# Edits to a minibinder against a bacterial homeodomain phBC6A51-type domain-containing protein

Target sequence: MTEVVEMTKAVKTRQLSIEQENAIDLLLMGKSDREVAEAVGVTRQTVWEWRNRNPDFIAALNARRQELWGAQVERLRQLVAKAVDVLEEDLHQNADAKLRQAAAVHILRAVGLYGTDLRPTGHTDPEEIEAERKNDELFKELMLQLS

Starting minibinder: MEEELKEALEQFLKDAEEAEELMERMEEEGGDGEEEDKLFFLQIKAMQSAIEVLELIEEIEKNQ

Predicted complex (target, then binder):
Amino acid sequence: MTEVVEMTKAVKTRQLSIEQENAIDLLLMGKSDREVAEAVGVTRQTVWEWRNRNPDFIAALNARRQELWGAQVERLRQLVAKAVDVLEEDLHQNADAKLRQAAAVHILRAVGLYGTDLRPTGHTDPEEIEAERKNDELFKELMLQLS
Amino acid sequence: MEEELKEALEQFLKDAEEAEELMERMEEEGGDGEEEDKLFFLQIKAMQSAIEVLELIEEIEKNQ
């Protein structure tokens, strides 16, 4: 029983084609659906459907985003402890001091915001994505009945 | 070395401003999925620029 369930989850997680995996890499780089489609040899509509309708693709994209984001935040947190010492030291040039103070404030704000408030939180399990979609369709059906 | 740090600081502030401007516009007007993806990338880019600044500071301190 447990072994069959684990196999089913592994198969769902690994159902992405090479084109889809390459598309995820390009989406992480901020490419548009059109740019991704041109690069991997599909239509823009196909990329849109992957990103909006394919639970395996959506879960994989969310997982990659959360991994990449978490890696940046962790690296920042490691470096910030050392940067506090630099902020307390006076580098003694007025023009440079304003630039450093502005950067330090933004870095400290980034660590706090990116690690908590702005962290990507999408589902990484395709089954949860499909369940969310079904709930959204039921909600839309209910709203039409009430109109 | 100090010139490299100044350039990295300026790049970080530019990247941070770019991400903040898009985030503020999306909060005011609403954003779509492509704009959310772009915001993710801009925020990653800003974090990477900040990391570069901090790594340069670490190198400067070790060489002193």
């Amino acid at each position: 029983m447990t072994e069959v369930v684990e196999m089913t989850k592994a198969v769902k997680t690994r159902q992405l084609s090479i084109e889809q995996e390459n598309a995820i890499d390009l989406l992480l780089m901020g490419k548009s659906d059109r740019e991704v489609a041109e690069a991997v040899g599909v239509t823009r509509q196909t990329v849109w459907e992957w990103r909006n309708r394919n639970p395996d693709f959506i879960a994989a994209l969310n997982a990659r985003r959360q991994e990449l984001w978490g890696a940046q935040v962790e690296r920042l947190r490691q470096l910030v402890a050392k940067a506090v010492d630099v902020l307390e030291e006076d580098l003694h040039q007025n023009a440079d001091a304003k630039l450093r103070q502005a950067a330090a404030v933004h870095i400290l704000r980034a660590v706090g915001l990116y690690g908590t408030d702005l962290r990507p939180t999408g589902h990484t399990d395709p089954e949860e994505i499909e369940a969310e979609r079904k709930n959204d369709e039921l909600f839309k059906e209910l709203m039409l009945q009430l109109s | 070395m100090e010139e490299e740090l100044k350039e990295a600081l300026e790049q970080f502030l530019k990247d941070a401003e770019e991400a903040e401007e898009l985030m503020e516009r999306m909060e005011e007007e609403g954003g779509d999925g492509e704009e959310e993806d772009k915001l993710f990338f801009l925020q990653i880019k800003a974090m990477q620029s900040a990391i570069e600044v901090l790594e340069l500071i670490e190198e400067i301190e070790k060489n002193q």

All structures here are computed, and every effect on binding is a prediction drawn from them rather than a measurement.

## Q43→E and M47→E

In binder helix 2, Q43 and M47 both lie against target W69 and Y114, and M47 also reaches Q72 and L76. With glutamate at both positions, predicted affinity decreases sharply, so the starting design remains the parent sequence. The binder docks differently, with both glutamates paired to target R65. The largely nonpolar patch around W69 probably accommodates charge poorly.

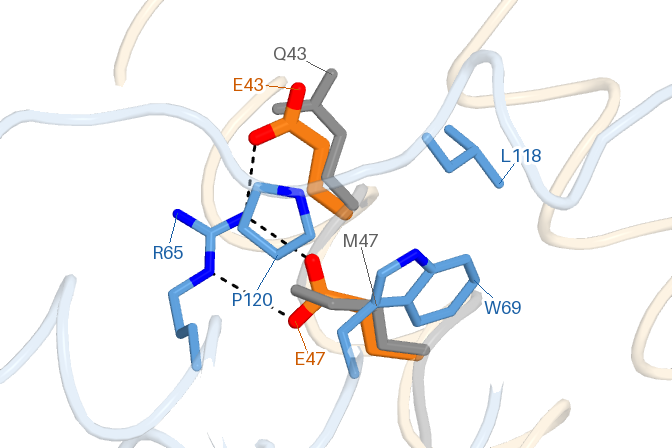
Q43→E and M47→E near target R65 and W69, with the old binder overlaid on the new pose (old side chains gray, new orange, target blue). Dashes in these pictures mark polar contacts in a single prediction; only those that persist from model to model count as bonds in the text.

## A16→E and E58→I

Binder A16, in helix 1, grazes target H106, while E58, in helix 2, rests on target K82. Predicted affinity increases, and both edits enter the parent sequence. I58 keeps the K82 contact, E16 brushes target A110 and Y114, and binder E2 and L5 now engage target R100. Isoleucine may suit the aliphatic stem of K82, although neither edit is tested alone.

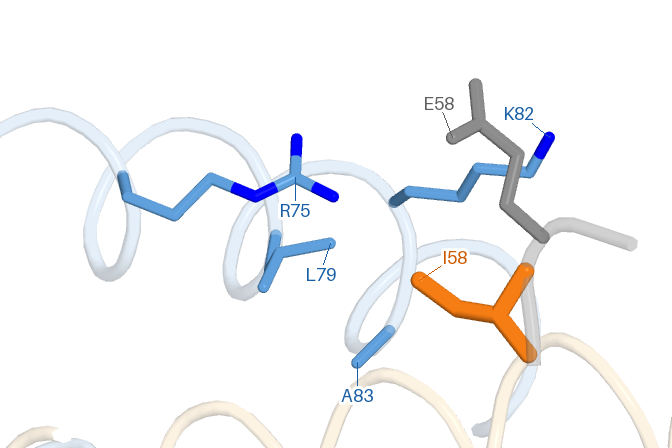
E58→I beside target L79, K82 and A83.

## L13→I and L54→M

Binder L13 (helix 1) contacts target H106, and L54 (helix 2) sits among target L79, V80 and I107. Predicted affinity is essentially unchanged, and the parent sequence stays. M54 trades V80 for K82 and A83, while I13 only skims H106. Gains and losses in packing may cancel.

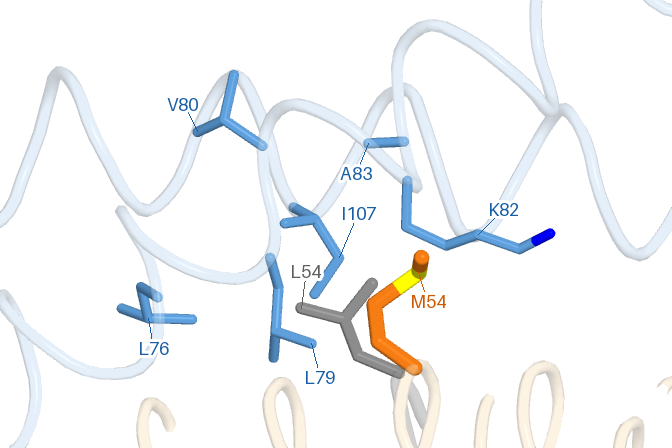
L54→M among target L79, V80, K82, A83 and I107.

## F40→Y and F41→M

In binder helix 2, F40 nestles among target L28, R65, L68 and W69, and F41 covers target M29 and G30. This mutant is predicted to destabilize the complex greatly and is dropped. It cannot be placed reliably on the target, so its contacts offer no explanation. One possibility is that the F40 site has no room for a hydroxyl.

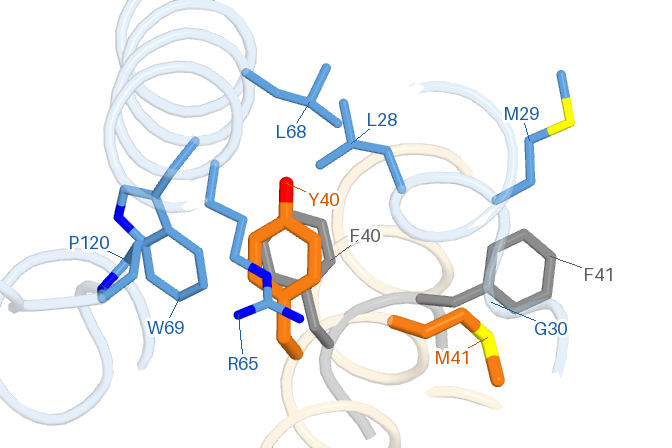
F40→Y and F41→M with target L28, M29, G30, R65, L68 and W69.

## E2→K and L5→M

Near the start of binder helix 1, E2 forms a salt bridge with target R100 beside the like-charged D96, and L5 touches target L99 and R100. The edits are expected to hurt badly, and neither is kept. No dependable binding geometry emerges. Reversing the charge next to R100 could cause repulsion, but M5 may also contribute.

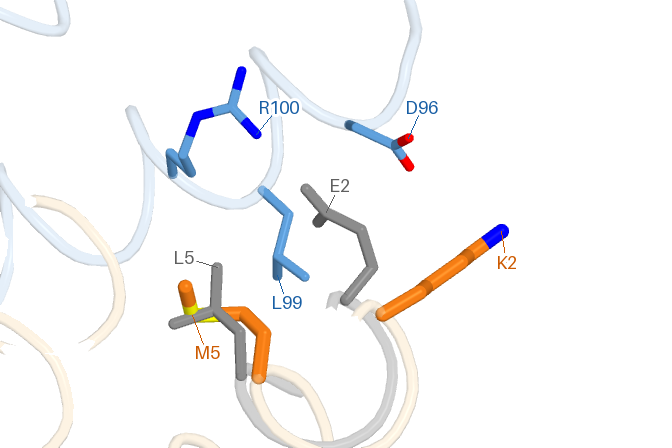
E2→K and L5→M near target D96, L99 and R100, with the mutant overlaid on the earlier pose.

## I51→V and L54→Q

Binder I51, in helix 2, contacts target R75, L76 and L79, and L54 contacts L79, V80 and I107. Predicted affinity decreases steeply, leaving the parent sequence in place. V51 loses L79, while Q54 hydrogen-bonds to the L79 backbone and lies against A83 and I107. That bond probably fails to repay the cost of placing an amide among hydrophobic side chains.

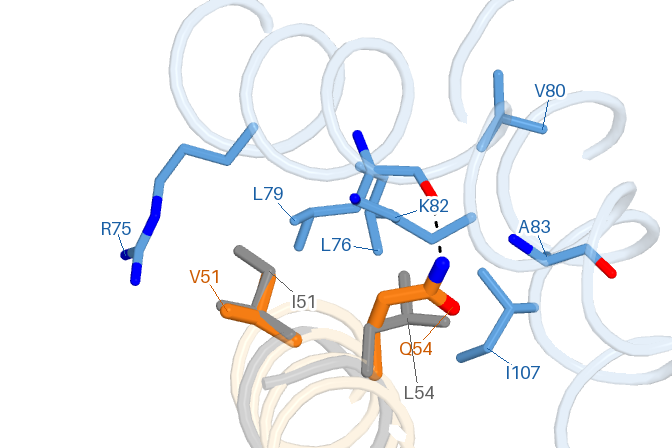
I51→V and L54→Q against target R75, L76, L79, A83 and I107.

## E34→D and I51→V

Binder E34, early in helix 2, hydrogen-bonds to the backbone of target D33 and pairs with R44; binder I51 lies on target R75, L76 and L79. The mutant is predicted to destabilize the complex and is set aside. V51 retains those partners. D34 pairs with target R51 instead of R44 and loses the backbone bond while staying near the charge of D33, so its shorter reach is the likelier cause.

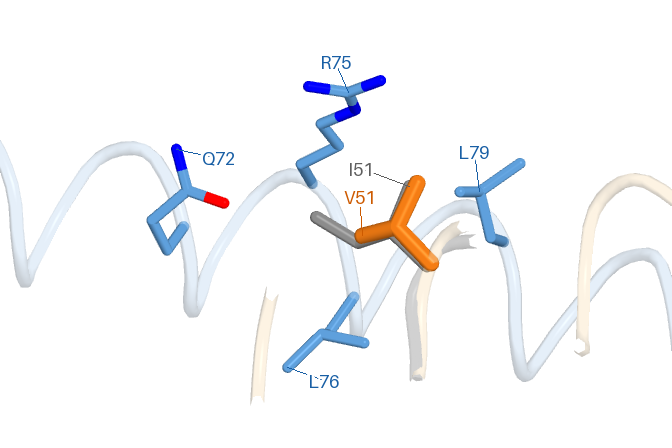
I51→V beside target Q72, R75, L76 and L79.

## E16→W and E61→M

Binder E16 makes only glancing contact with target A110 and Y114, and E61, late in helix 2, touches target V86. A large decrease in predicted affinity follows, and both edits are discarded. W16 meets target A110 and L113, and M61 spreads over V86, L87, D90 and R100, but binder E34 loses its hold on target D33 and R44. The new nonpolar bulk may tilt the binder away from that distant site.

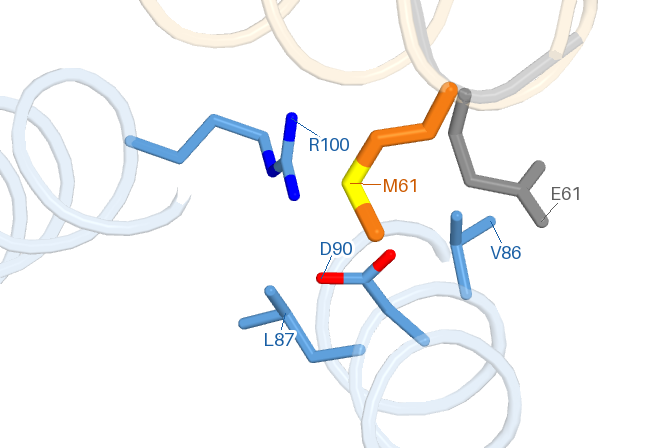
E61→M near target V86, L87, D90 and R100, with the old binder overlaid on the new pose.

## M47→I and E61→H

Binder M47 contacts target W69, Q72, L76 and Y114, while E61 rests on target V86. Together the edits are predicted to stabilize the complex, and both join the parent sequence. I47 keeps its predecessor's partners except L76, and H61 adds hydrogen bonds to target E89 and D90. Replacing a carboxylate with a donor beside these acids is a plausible benefit, though the share due to I47 is unknown.

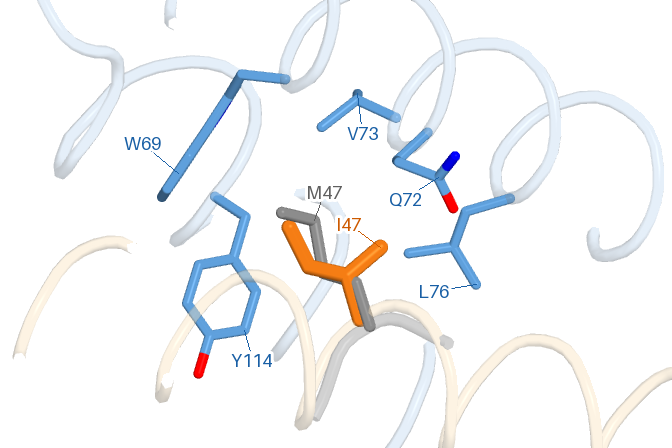
M47→I among target W69, Q72, L76 and Y114.

## F40→I and I57→E

Binder F40 occupies the site formed by target L28, R65, L68 and W69; farther along helix 2, I57 touches target L87 and R100. Predicted affinity decreases markedly, and the mutant is not retained. Its placement on the target is too uncertain to assign contacts. Losing the aromatic ring, adding charge at a packing position, or both could be responsible.

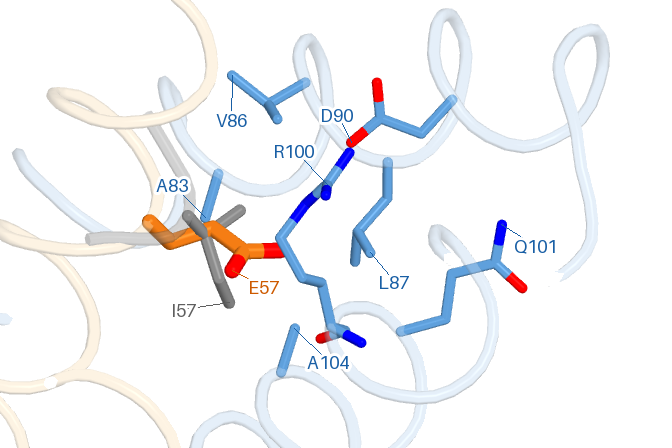
I57→E near target A83, L87, D90 and R100.

## L5→N and I60→V

Binder L5 leans on target L99 and R100, and I60, near the end of helix 2, also meets R100. These edits are expected to hurt and are not carried forward. N5 just grazes R100, and V60 has no consistent target contact. The polar and shorter replacements probably leave this surface less well covered.

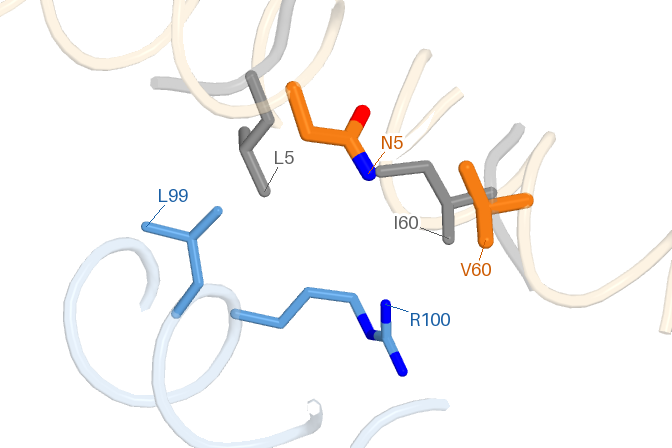
L5→N and I60→V beside target L99 and R100.

## D37→E and I51→V

Binder D37, in helix 2, forms salt bridges with target R51 and R65, and I51 contacts target R75, L76 and L79. Little change in affinity is predicted, so the parent sequence stands. E37 keeps the R65 bridge and exchanges R51 for contact with target L27 and L61, while V51 keeps the same neighbors. Valine thus appears tolerable, which points to Q54 and D34 as the main liabilities in the earlier V51 mutants.

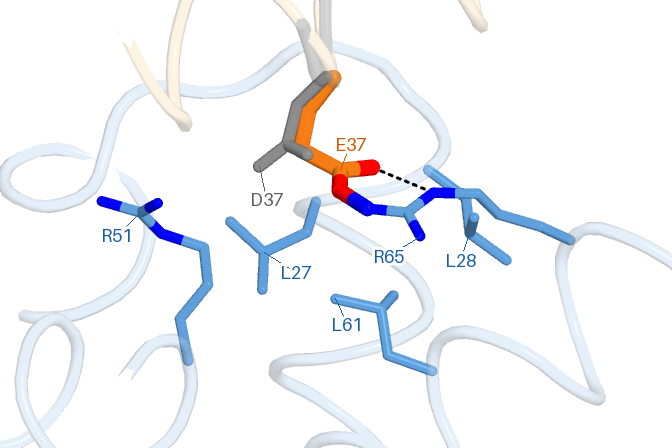
D37→E among target L27, R51, L61 and R65.

## L9→E and F40→M

Binder L9, in helix 1, touches target A103, and F40 sits against target L28, R65, L68 and W69. The pair is predicted to destabilize the complex severely and is rejected. The binder shifts: E9 hydrogen-bonds to target H106, and M40 contacts only R65 and P120. A flexible methionine seems a poor substitute for the ring, although the new charge may also displace helix 1.

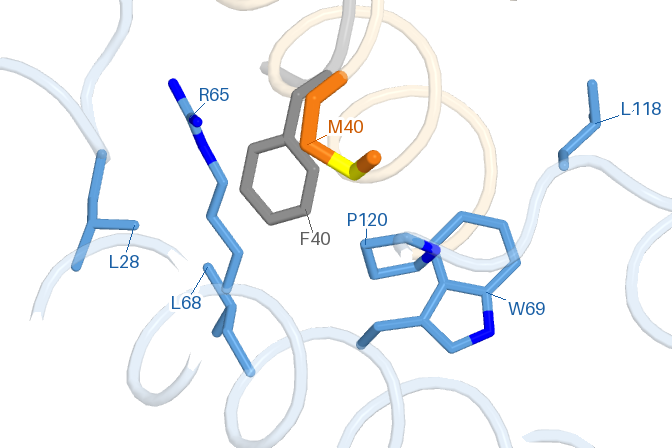
F40→M with target L28, R65, L68, W69 and P120.

## K6→T and F40→L

Binder K6, in helix 1, scarcely reaches target L99, whereas F40 is surrounded by target L28, R65, L68 and W69. Predicted affinity decreases greatly, and the parent sequence is unchanged. T6 remains peripheral, and L40 touches R65, W69 and P120 but misses L28 and L68. Since position 6 makes so little contact, incomplete filling of the F40 site is the likelier explanation.

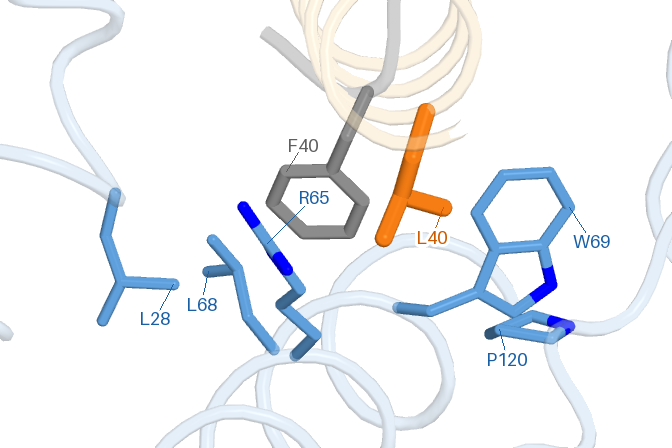
F40→L with target L28, R65, L68, W69 and P120.

## D37→G and L54→A

Binder D37 pairs with target R51 and R65, and L54 contacts target L79, V80 and I107. The edits are expected to help, and both pass into the parent sequence. G37 gives up the salt bridges and A54 retains only L79, yet binder A50 now reaches target L76, and binder I57 reaches target A103 and A104. Smaller side chains may let helix 2 settle closer, though the effect cannot be assigned to either edit.

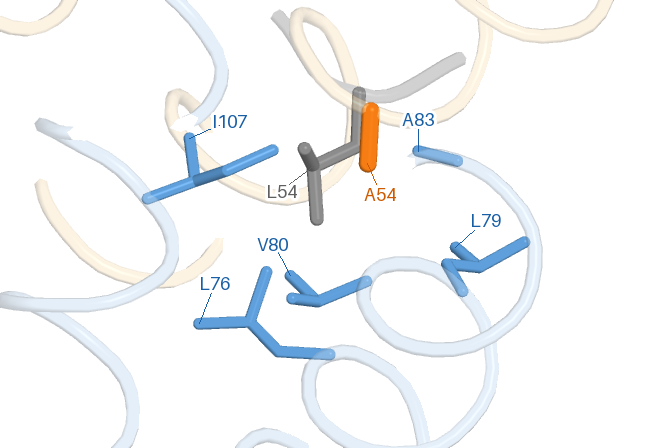
L54→A among target L76, L79, V80, A83 and I107.

## F12→I and E16→I

In binder helix 1, F12 lies on target H106 and A110, while E16 lightly touches target L113 and Y114. The predicted result is a strongly destabilized complex, so neither edit is adopted. I12 hardly reaches H106, I16 contacts target A110 and L118, and binder E34 leaves target S32 and D33. Loss of the ring may matter, and, as with W16, a bulky nonpolar residue at 16 may reseat the binder unfavorably.

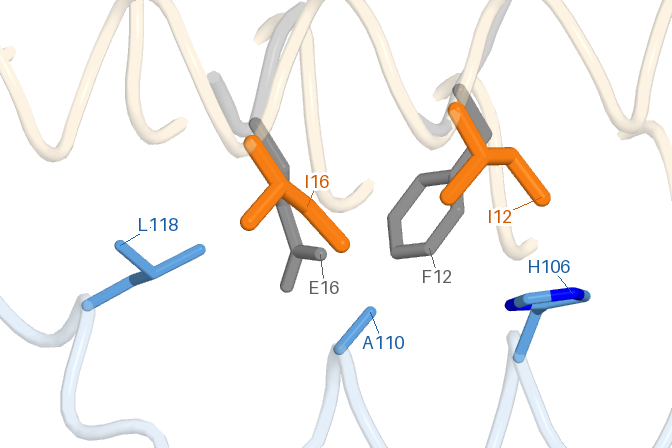
F12→I and E16→I near target H106, A110 and L118, with the old binder overlaid on the new pose.

## L13→F and F41→Y

Binder L13 rests on target H106, and F41 on target M29 and G30. Predicted affinity holds about level, and the parent sequence is retained. F13 and Y41 keep the same partners, suggesting that both positions have room for a somewhat larger side chain.

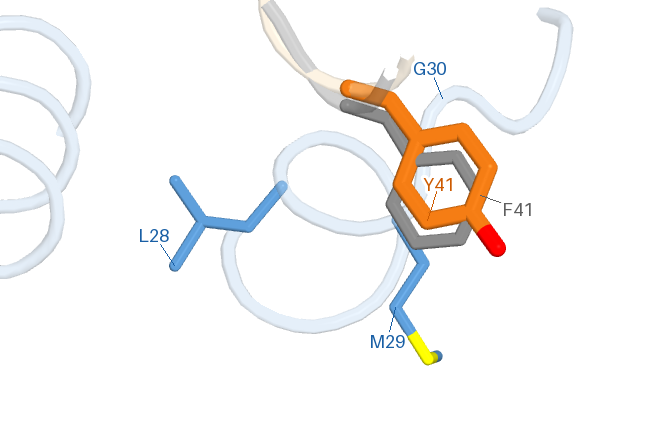
F41→Y beside target L28, M29 and G30.

## Final design and what the predictions favor

The best design carries A16→E, D37→G, M47→I, L54→A, E58→I and E61→H. Its interface is modeled with confidence, and its predicted affinity is far above that of the starting design.

Final sequence: MEEELKEALEQFLKDEEEAEELMERMEEEGGDGEEEGKLFFLQIKAIQSAIEVAELIIEIHKNQ

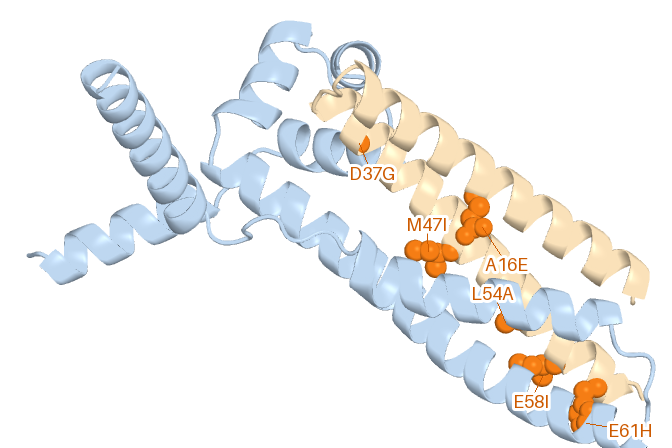
The final complex, with the target pale blue, the binder pale orange and side chains that differ from the start as orange spheres.

The predictions favor a mostly nonpolar face on binder helix 2. Phenylalanine is preferred at 40, against target L28, R65, L68 and W69: every mutant with tyrosine, isoleucine, methionine or leucine there is expected to bind far less well, although each carries a second edit. Binder 41 accepts phenylalanine or tyrosine. Binder Q43, I44 and I47 cover target W69, while I51, I57 and I58 follow the target surface from L76 to A83. Small residues at binder 37 and 54 are favored as a pair, and the salt bridges from 37 appear dispensable.

On helix 1, the models favor leucine at 5 and 9 and phenylalanine at 12, along the target stretch from L99 to A110. Polar contacts suit the margins, with binder E2 at target R100, E34 at the D33 backbone, E55 at R75, and H61 at E89 and D90.

With the caution that all edits come in pairs, the predictions argue against acidic residues at binder 9, 43, 47 and 57, polar amides at 5 and 54, a positive charge at 2, a shortened side chain at 34, and bulky hydrophobic residues at 16.